User: The target is a phage tail assembly chaperone protein (E, or 41 or 14) from Pseudomonadota: MADEAETTSNPKIRTVPLDTPIIRGETKIESIQLRKPGGGELRGISLVQLGQLQADALHTLIPRISIPPLTKPEAMALEADDLLACGIEIGDFLLQNRRRTAAPEQ

The starting binder is a nanobody: QVQLQESGGGLVQAGGSLRLSCAASGSFSNIIAMGWYRQAPGKQRELVAAITSYGTTIYANSVKGRFTISRDNAANTVYLQMNSLKPEDTAVYYCNVYDRVTDDYLEQYWGQGTQVTVSS

Co-folded model of the target and the binder:
């Protein structure tokens, strides 16, 4: 039981340092973590739009998989560079099986 | 230790063209995306265009059809061809690079910016 939980959680988390921190009252969130989405968390979201890094899809998914959980307004307020960083990590999760070989040249 | 060197900015009349270049050098682990952002005075920095290592291009709606992003993989250089320039395109343009530093950590690097001024 415990062994299975540890093997599934750690390799599926990515840290996104935020160039523009999220402000919650007096607290600053300077980085977030993103979990690999499960099938239920993808409900209602186009995988094509996610792969194309479309903002609407990202704004919908990020609140479901972020640590700490962002609200929808907070996700929509992410600066463009931080949103793209999140999108890159999400895209990597969705294509993970096909990238078992070395990273693309570059 | 990453350096981004931008070039190609300047003053141009409306309807004209400019080509921006950004060369990335130094110690990169794995560059997985490169792009251009711009910031006009008093406005938020906005995405102009980005290109990923697997070929996806992203453009702001305001520049689609006028701007083209491209990448020279061998030179770690990204270009922005800007045609049919409008006064609204006046801004400082920043090059940005996303580097996969570790399996679970993605880092951003920024250039110093290059001024683009479009006169009417």

Where do they meet?

Reply: The structures and binding changes here all come from a computational model, not from measurement. Numbering is sequential along each chain, with no antibody scheme.

The site centers on the target helix running through A80, D81, L84, A85, I88 and E89. The binder's I32 and A33, in CDR1, rest on I88. In CDR3, Y98 and L106 cover the helix, while R100 forms a salt bridge with E89. The binder's Y37, Q108 and W110 gather around D81. Nearby, binder residues 103 to 105 follow the target strand from R14 to P17, and I58 in CDR2 touches target L53.

User: Should I worry that I32Q might wreck binding?

Reply: Yes, binding is predicted to worsen sharply. The binder's I32 makes a hydrophobic contact with target I88, and with glutamine the model finds no reliable placement for the nanobody. A polar amide is probably a poor partner for that nonpolar side chain. The starting design remains the running best.

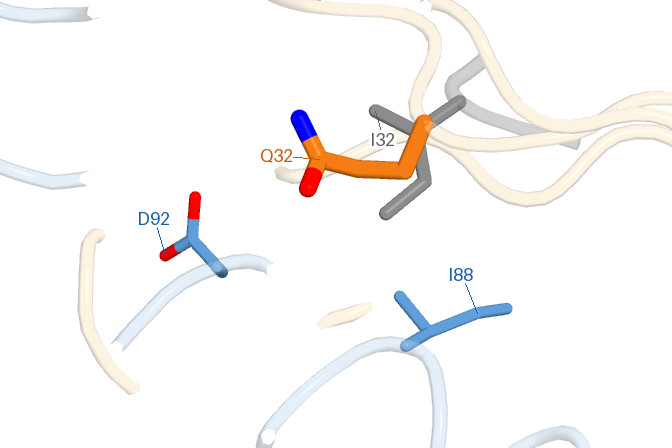
I32Q is shown near target I88 and D92, with the old side chain gray, the new one orange and target residues blue. In every panel, a dashed line is a polar contact in that particular model; some don't hold up in repeat predictions, and the text doesn't count them.

User: Hypothetically, would I31L, Y98W and Y105F together make binding worse or better?

Reply: Much worse, by prediction, so they are dropped. The binder's I31 has no lasting contact, and Y105 lies on target T15 and P17. Y98 hydrogen-bonds to the backbone of target D81 and covers L84, A85 and I88. The variant has no dependable bound structure. Tryptophan's bulk and lack of a hydroxyl may be responsible, but this design cannot separate the substitutions.

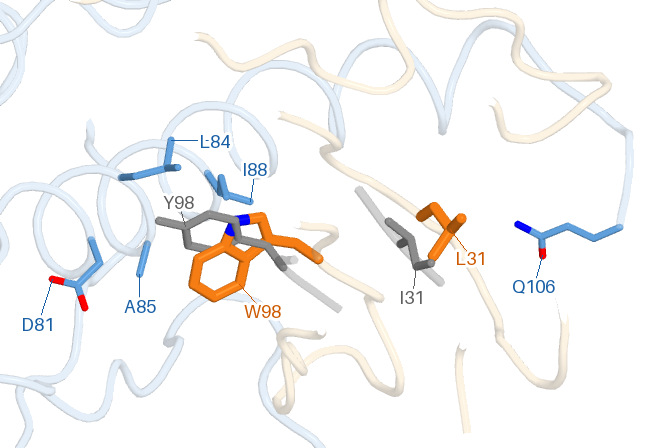
Y98W and I31L are shown with target D81, L84, A85 and I88.

User: Do D103P and E107V make this binder stickier?

Reply: Yes, stickier in the model, and this becomes the running best. In CDR3, proline keeps the backbone hydrogen bond that D103 makes to target R14. E107 only grazes target P17, and valine has no regular partner. The contacts don't explain the gain. Proline may stiffen the loop, or shedding negative charge may suit the acidic helix.

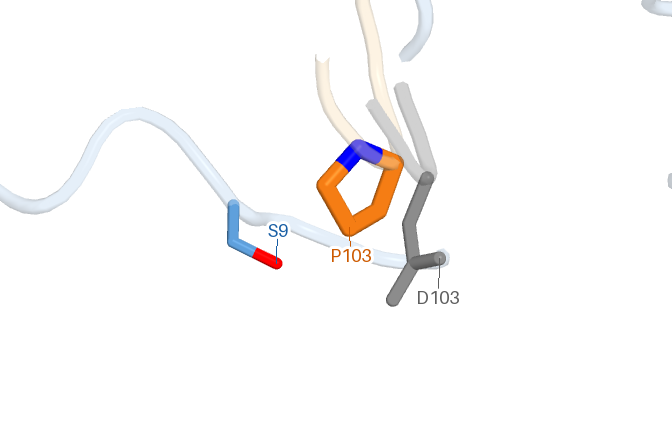
D103P is shown beside target S9.

User: Is Y98S predicted to strengthen or weaken binding?

Reply: Predicted to weaken it greatly, so tyrosine stays. The model cannot place this variant with confidence. Serine keeps a hydroxyl, but is probably too short to reach the backbone of target D81, and it has no ring to spread over L84, A85 and I88.

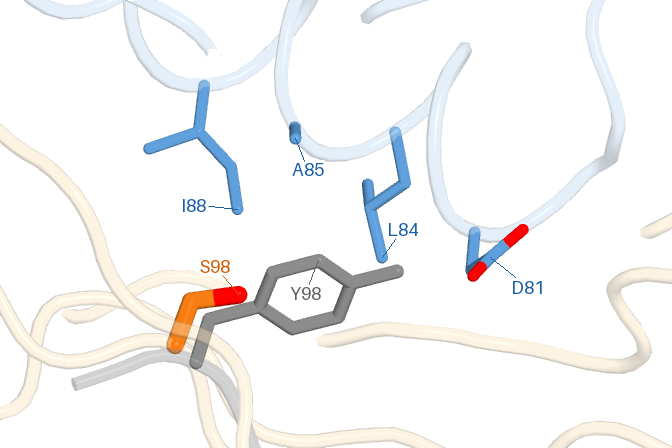
Y98S is shown against target D81, L84, A85 and I88.

User: Should I worry that T56V might wreck binding?

Reply: No, it is predicted to enhance it, and it joins the running best. In CDR2, T56 touches target Q52, while valine reaches both Q52 and L53. Replacing a hydroxyl with a methyl preserves the shape and plausibly suits the leucine better. Elsewhere, the binder's P103 and D104 trade their contacts with target R14 for contacts with P11.

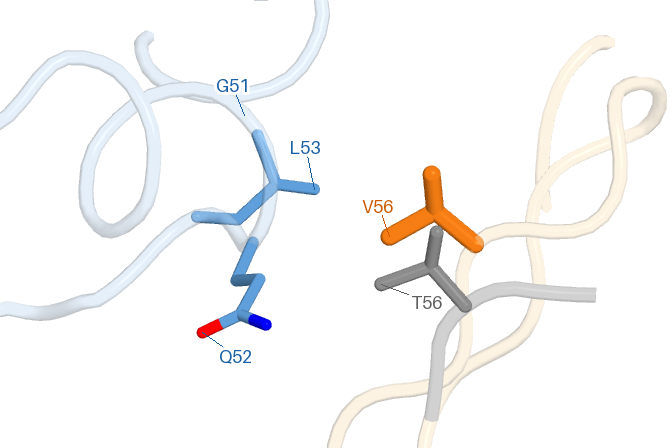
T56V is shown with target G51, Q52 and L53.

User: Would Y54Q, Y98E and Y105F make binding worse or better?

Reply: Far worse in the prediction, with no convincing complex, so none is kept. In the running best, Y54 in CDR2 leans on target L95, Y98 covers the helix and Y105 lies along the strand. Glutamate at 98 would bring negative charge to a nonpolar patch beside target D81, a likely liability, though the other substitutions may contribute.

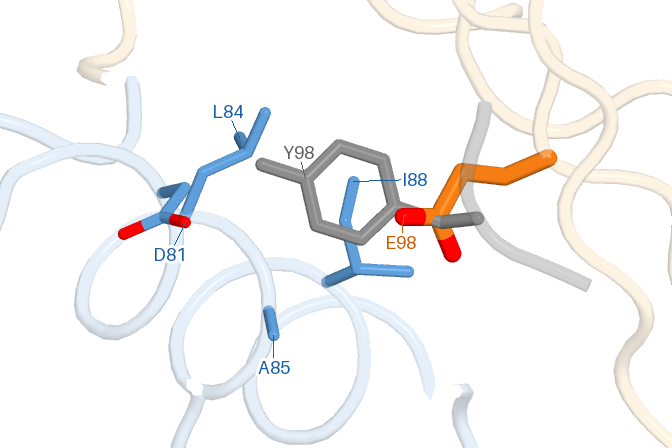
Y98E is shown against target D81, L84, A85 and I88.

User: Do I32F and L106I make the binder stickier?

Reply: No, it is modelled as much less sticky, and the running best stands. F32 still meets target I88. The binder's L106 touches target A85, I88 and E89 and shares a backbone hydrogen bond with T15, whereas isoleucine retains only I88 and E89. Binder P103 also leaves target P11. Branching close to the backbone may fit poorly at 106, or the ring may crowd position 32.

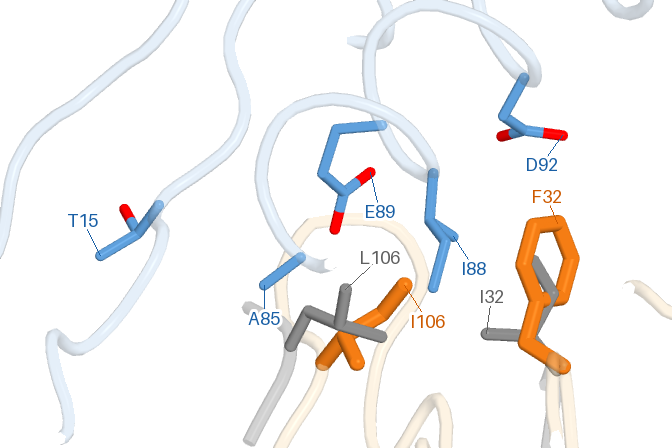
L106I and I32F are shown with target T15, A85, I88, E89 and D92.

User: Is R100S predicted to strengthen or weaken binding?

Reply: Predicted to weaken it severely, so arginine stays. The binder's R100 forms salt bridges with target E89 and D92, despite sitting near the target's positive R14. Serine cannot replace that pairing, and the variant's position is uncertain. Attraction to the acidic helix apparently outweighs the nearby repulsion.

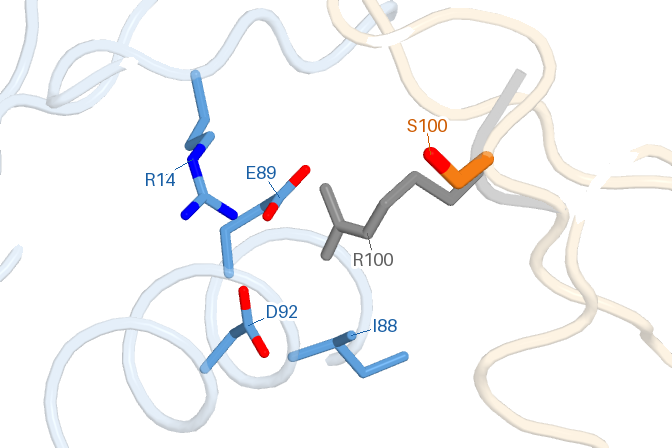
R100S is overlaid on the earlier design's pose, with target R14, I88, E89 and D92.

User: Should I worry about Y54S, R100S and Y105P together?

Reply: Yes, predicted binding falls steeply, and the design is set aside. No trustworthy complex emerges. The binder gives up the rings that meet target L95, T15 and P17, plus the charge that pairs with E89 and D92. R100S is very damaging alone, so this says little about the other substitutions.

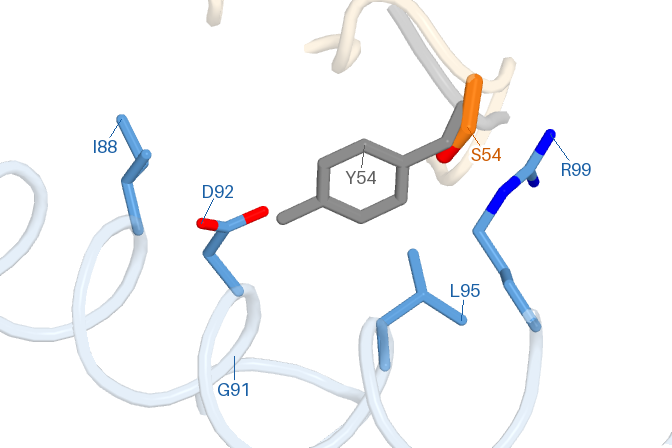
Y54S is overlaid on the earlier design's pose, near target G91, D92 and L95.

User: Hypothetically, would D104G with Y105R be worse or better?

Reply: Worse, as computed, so neither carries forward. Glycine keeps the backbone hydrogen bond from position 104 to target T15 but loses the contact with P11. Arginine at 105 still touches T15 but misses P17. Glycine may loosen the loop, and an aromatic ring probably suits the target's proline better than a charged chain does.

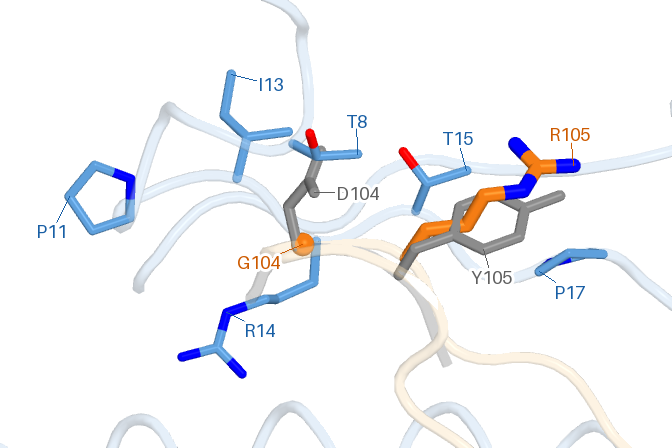
D104G and Y105R are shown with target P11, R14, T15 and P17.

User: Do N30S, I58V and D104T make the binder stickier?

Reply: No, about equally sticky in the model, so the running best is unchanged. Position 30 in CDR1 has no persistent contact either way, and V58 meets target L53 as isoleucine does. T104 shifts from target P11 to R14 and keeps its backbone bond to T15. Binder P103 loses target P11 and L106 loses its bond to T15, with no evident net cost.

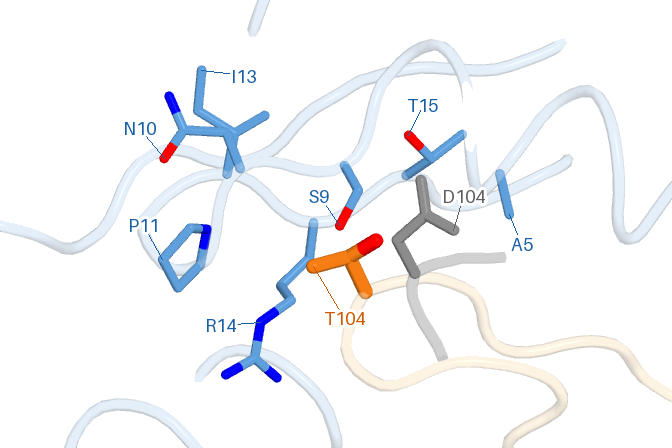
D104T is shown with target P11, I13, R14 and T15.

User: Is V56H predicted to strengthen or weaken binding?

Reply: Predicted to weaken it greatly, so valine stays. Histidine touches target Q52 but loses L53. Threonine also misses that leucine, which suggests that this spot prefers a compact, nonpolar side chain.

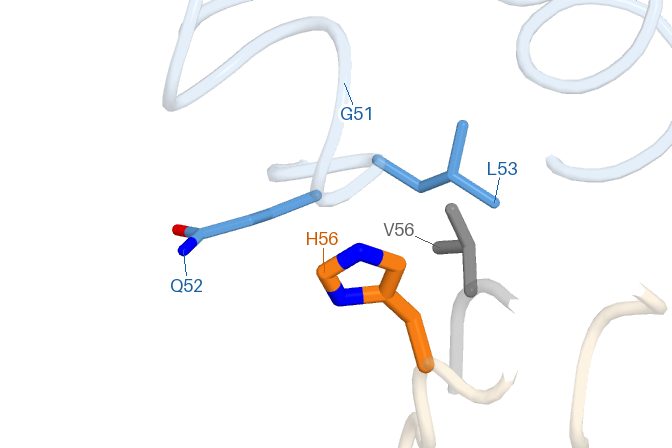
V56H is shown with target G51, Q52 and L53.

User: Should I be concerned about L106K?

Reply: Yes, binding is expected to be far worse, and leucine is retained. The binder's L106 sits between the target's strand and helix, bonding to the T15 backbone and nestling against A85, I88 and E89. With lysine, the model settles on no clear arrangement. Burying a charge there probably costs more than any attraction to E89 repays.

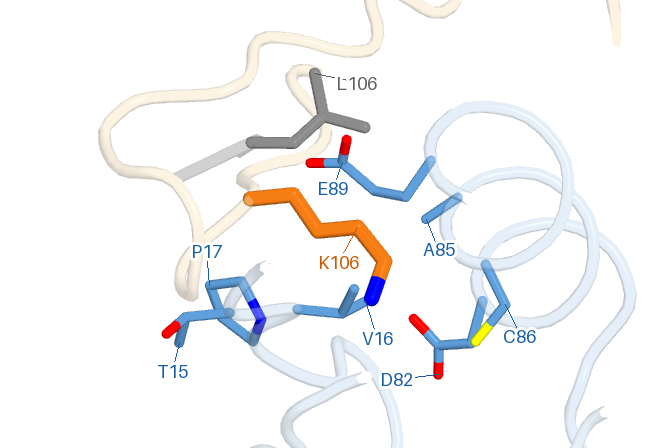
L106K is overlaid on the earlier design's pose, among target T15, V16, P17, A85 and E89.

User: Would I32Q, V56T and P103D make binding worse or better?

Reply: Much worse, the model predicts, so all are discarded. In the running best, I32 meets target I88, V56 meets Q52 and L53, and P103 meets S9 and P11. The variant cannot be placed reliably. It reverses two retained substitutions, but I32Q alone already causes a large loss, so the cost of those reversals is unclear.

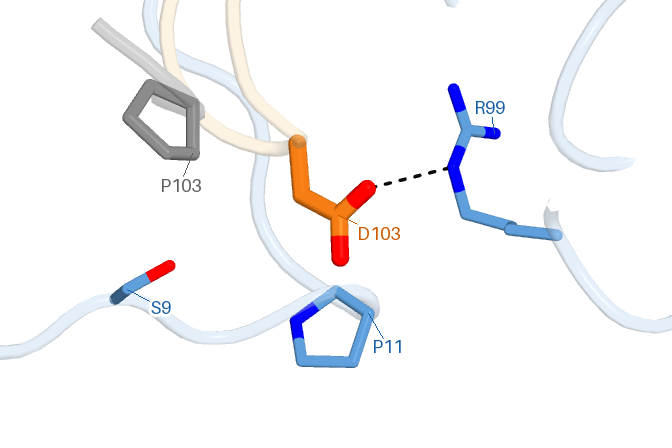
P103D is shown with target S9, P11 and R99.

User: Do N30S, I32M and I58V make the binder stickier?

Reply: Yes, predicted to be stickier, and this becomes the running best. The partners are unchanged: S30 has no stable contact, M32 rests on target I88 and V58 on L53. Flexible, nonpolar methionine may fit I88 more closely. The neutral design containing N30S and I58V points toward I32M, but it also carries D104T, so the credit remains uncertain.

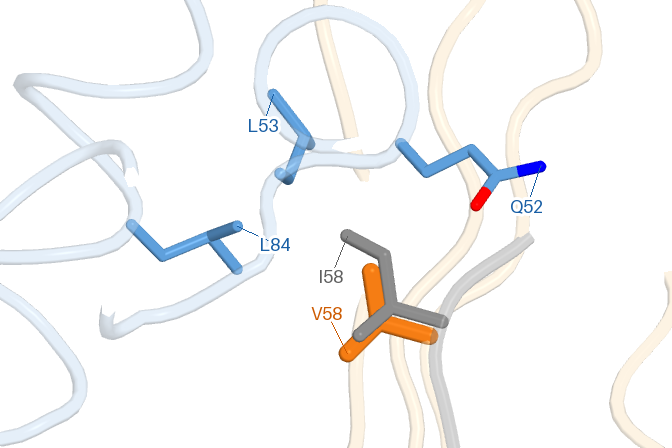
I58V is shown with target Q52, L53 and L84.

User: Is Y54D with P103S predicted to strengthen or weaken binding?

Reply: Predicted to weaken it sharply, so neither is adopted. The binder's Y54 lies against target G91 and L95, and aspartate holds neither. P103 sits against target T8, S9 and P11, while serine merely brushes S9 and R14. Binder D104 also moves from P11 to R14. Lost packing at either edge of the interface could explain the drop.

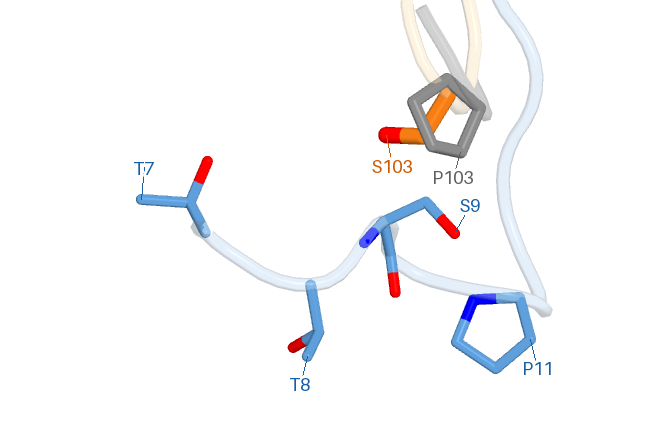
P103S is shown with target T7, T8, S9 and P11.

User: Should I worry that D104L might hurt binding?

Reply: Yes, binding is predicted to worsen, and aspartate stays. Leucine preserves the backbone pairing with target T15 and adds hydrogen bonding there through its backbone, but both it and binder P103 lose target P11. The neutral design containing D104T loses those P11 contacts too, so they don't fully explain the result.

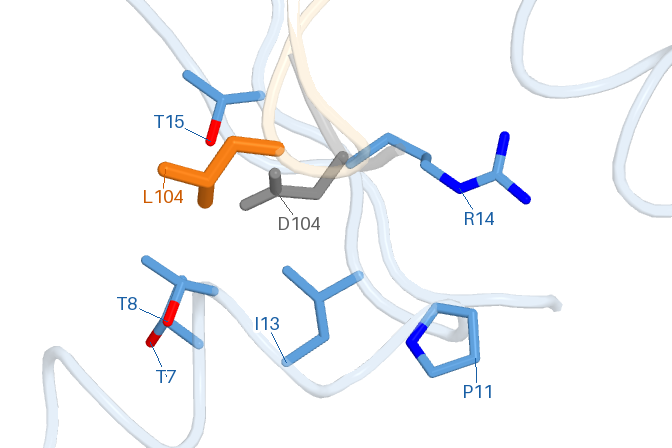
D104L is shown with target P11, I13, R14 and T15.

User: Which design is best overall?

Reply: The one carrying N30S, I32M, T56V, I58V, D103P and E107V. It is predicted to bind far better than the start, and its interface is modelled with confidence. Its sequence is: QVQLQESGGGLVQAGGSLRLSCAASGSFSSIMAMGWYRQAPGKQRELVAAITSYGVTVYANSVKGRFTISRDNAANTVYLQMNSLKPEDTAVYYCNVYDRVTPDYLVQYWGQGTQVTVSS

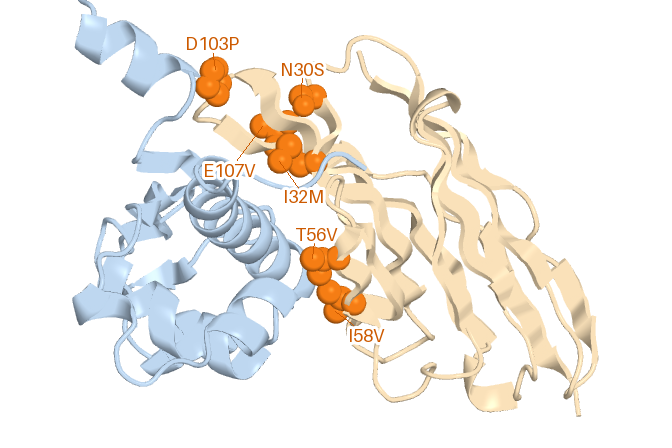
The whole final complex is shown with the target pale blue, the binder pale orange and the side chains that differ from the start as orange spheres.

User: What does this target want from a binder?

Reply: The predictions favor hydrophobic cover for the target helix around A85 and I88: tyrosine at binder position 98, leucine at 106, and methionine or isoleucine at 32. They favor arginine at 100 to pair with target E89 and D92, and a small nonpolar residue at 56 against L53, with valine or isoleucine at 58. In the final model, the binder's Y37, R45, Q108 and W110 surround target D81, though no substitution tests them.

At the edges, the predictions favor aspartate over leucine at 104, on a loop that pairs with the backbone of target T15. They also lean toward proline at 103 and tyrosines at 54 and 105, on evidence from combined substitutions only. They argue against polar or charged residues at 32 and 106, histidine at 56, shrinking Y98 and removing the positive charge at 100.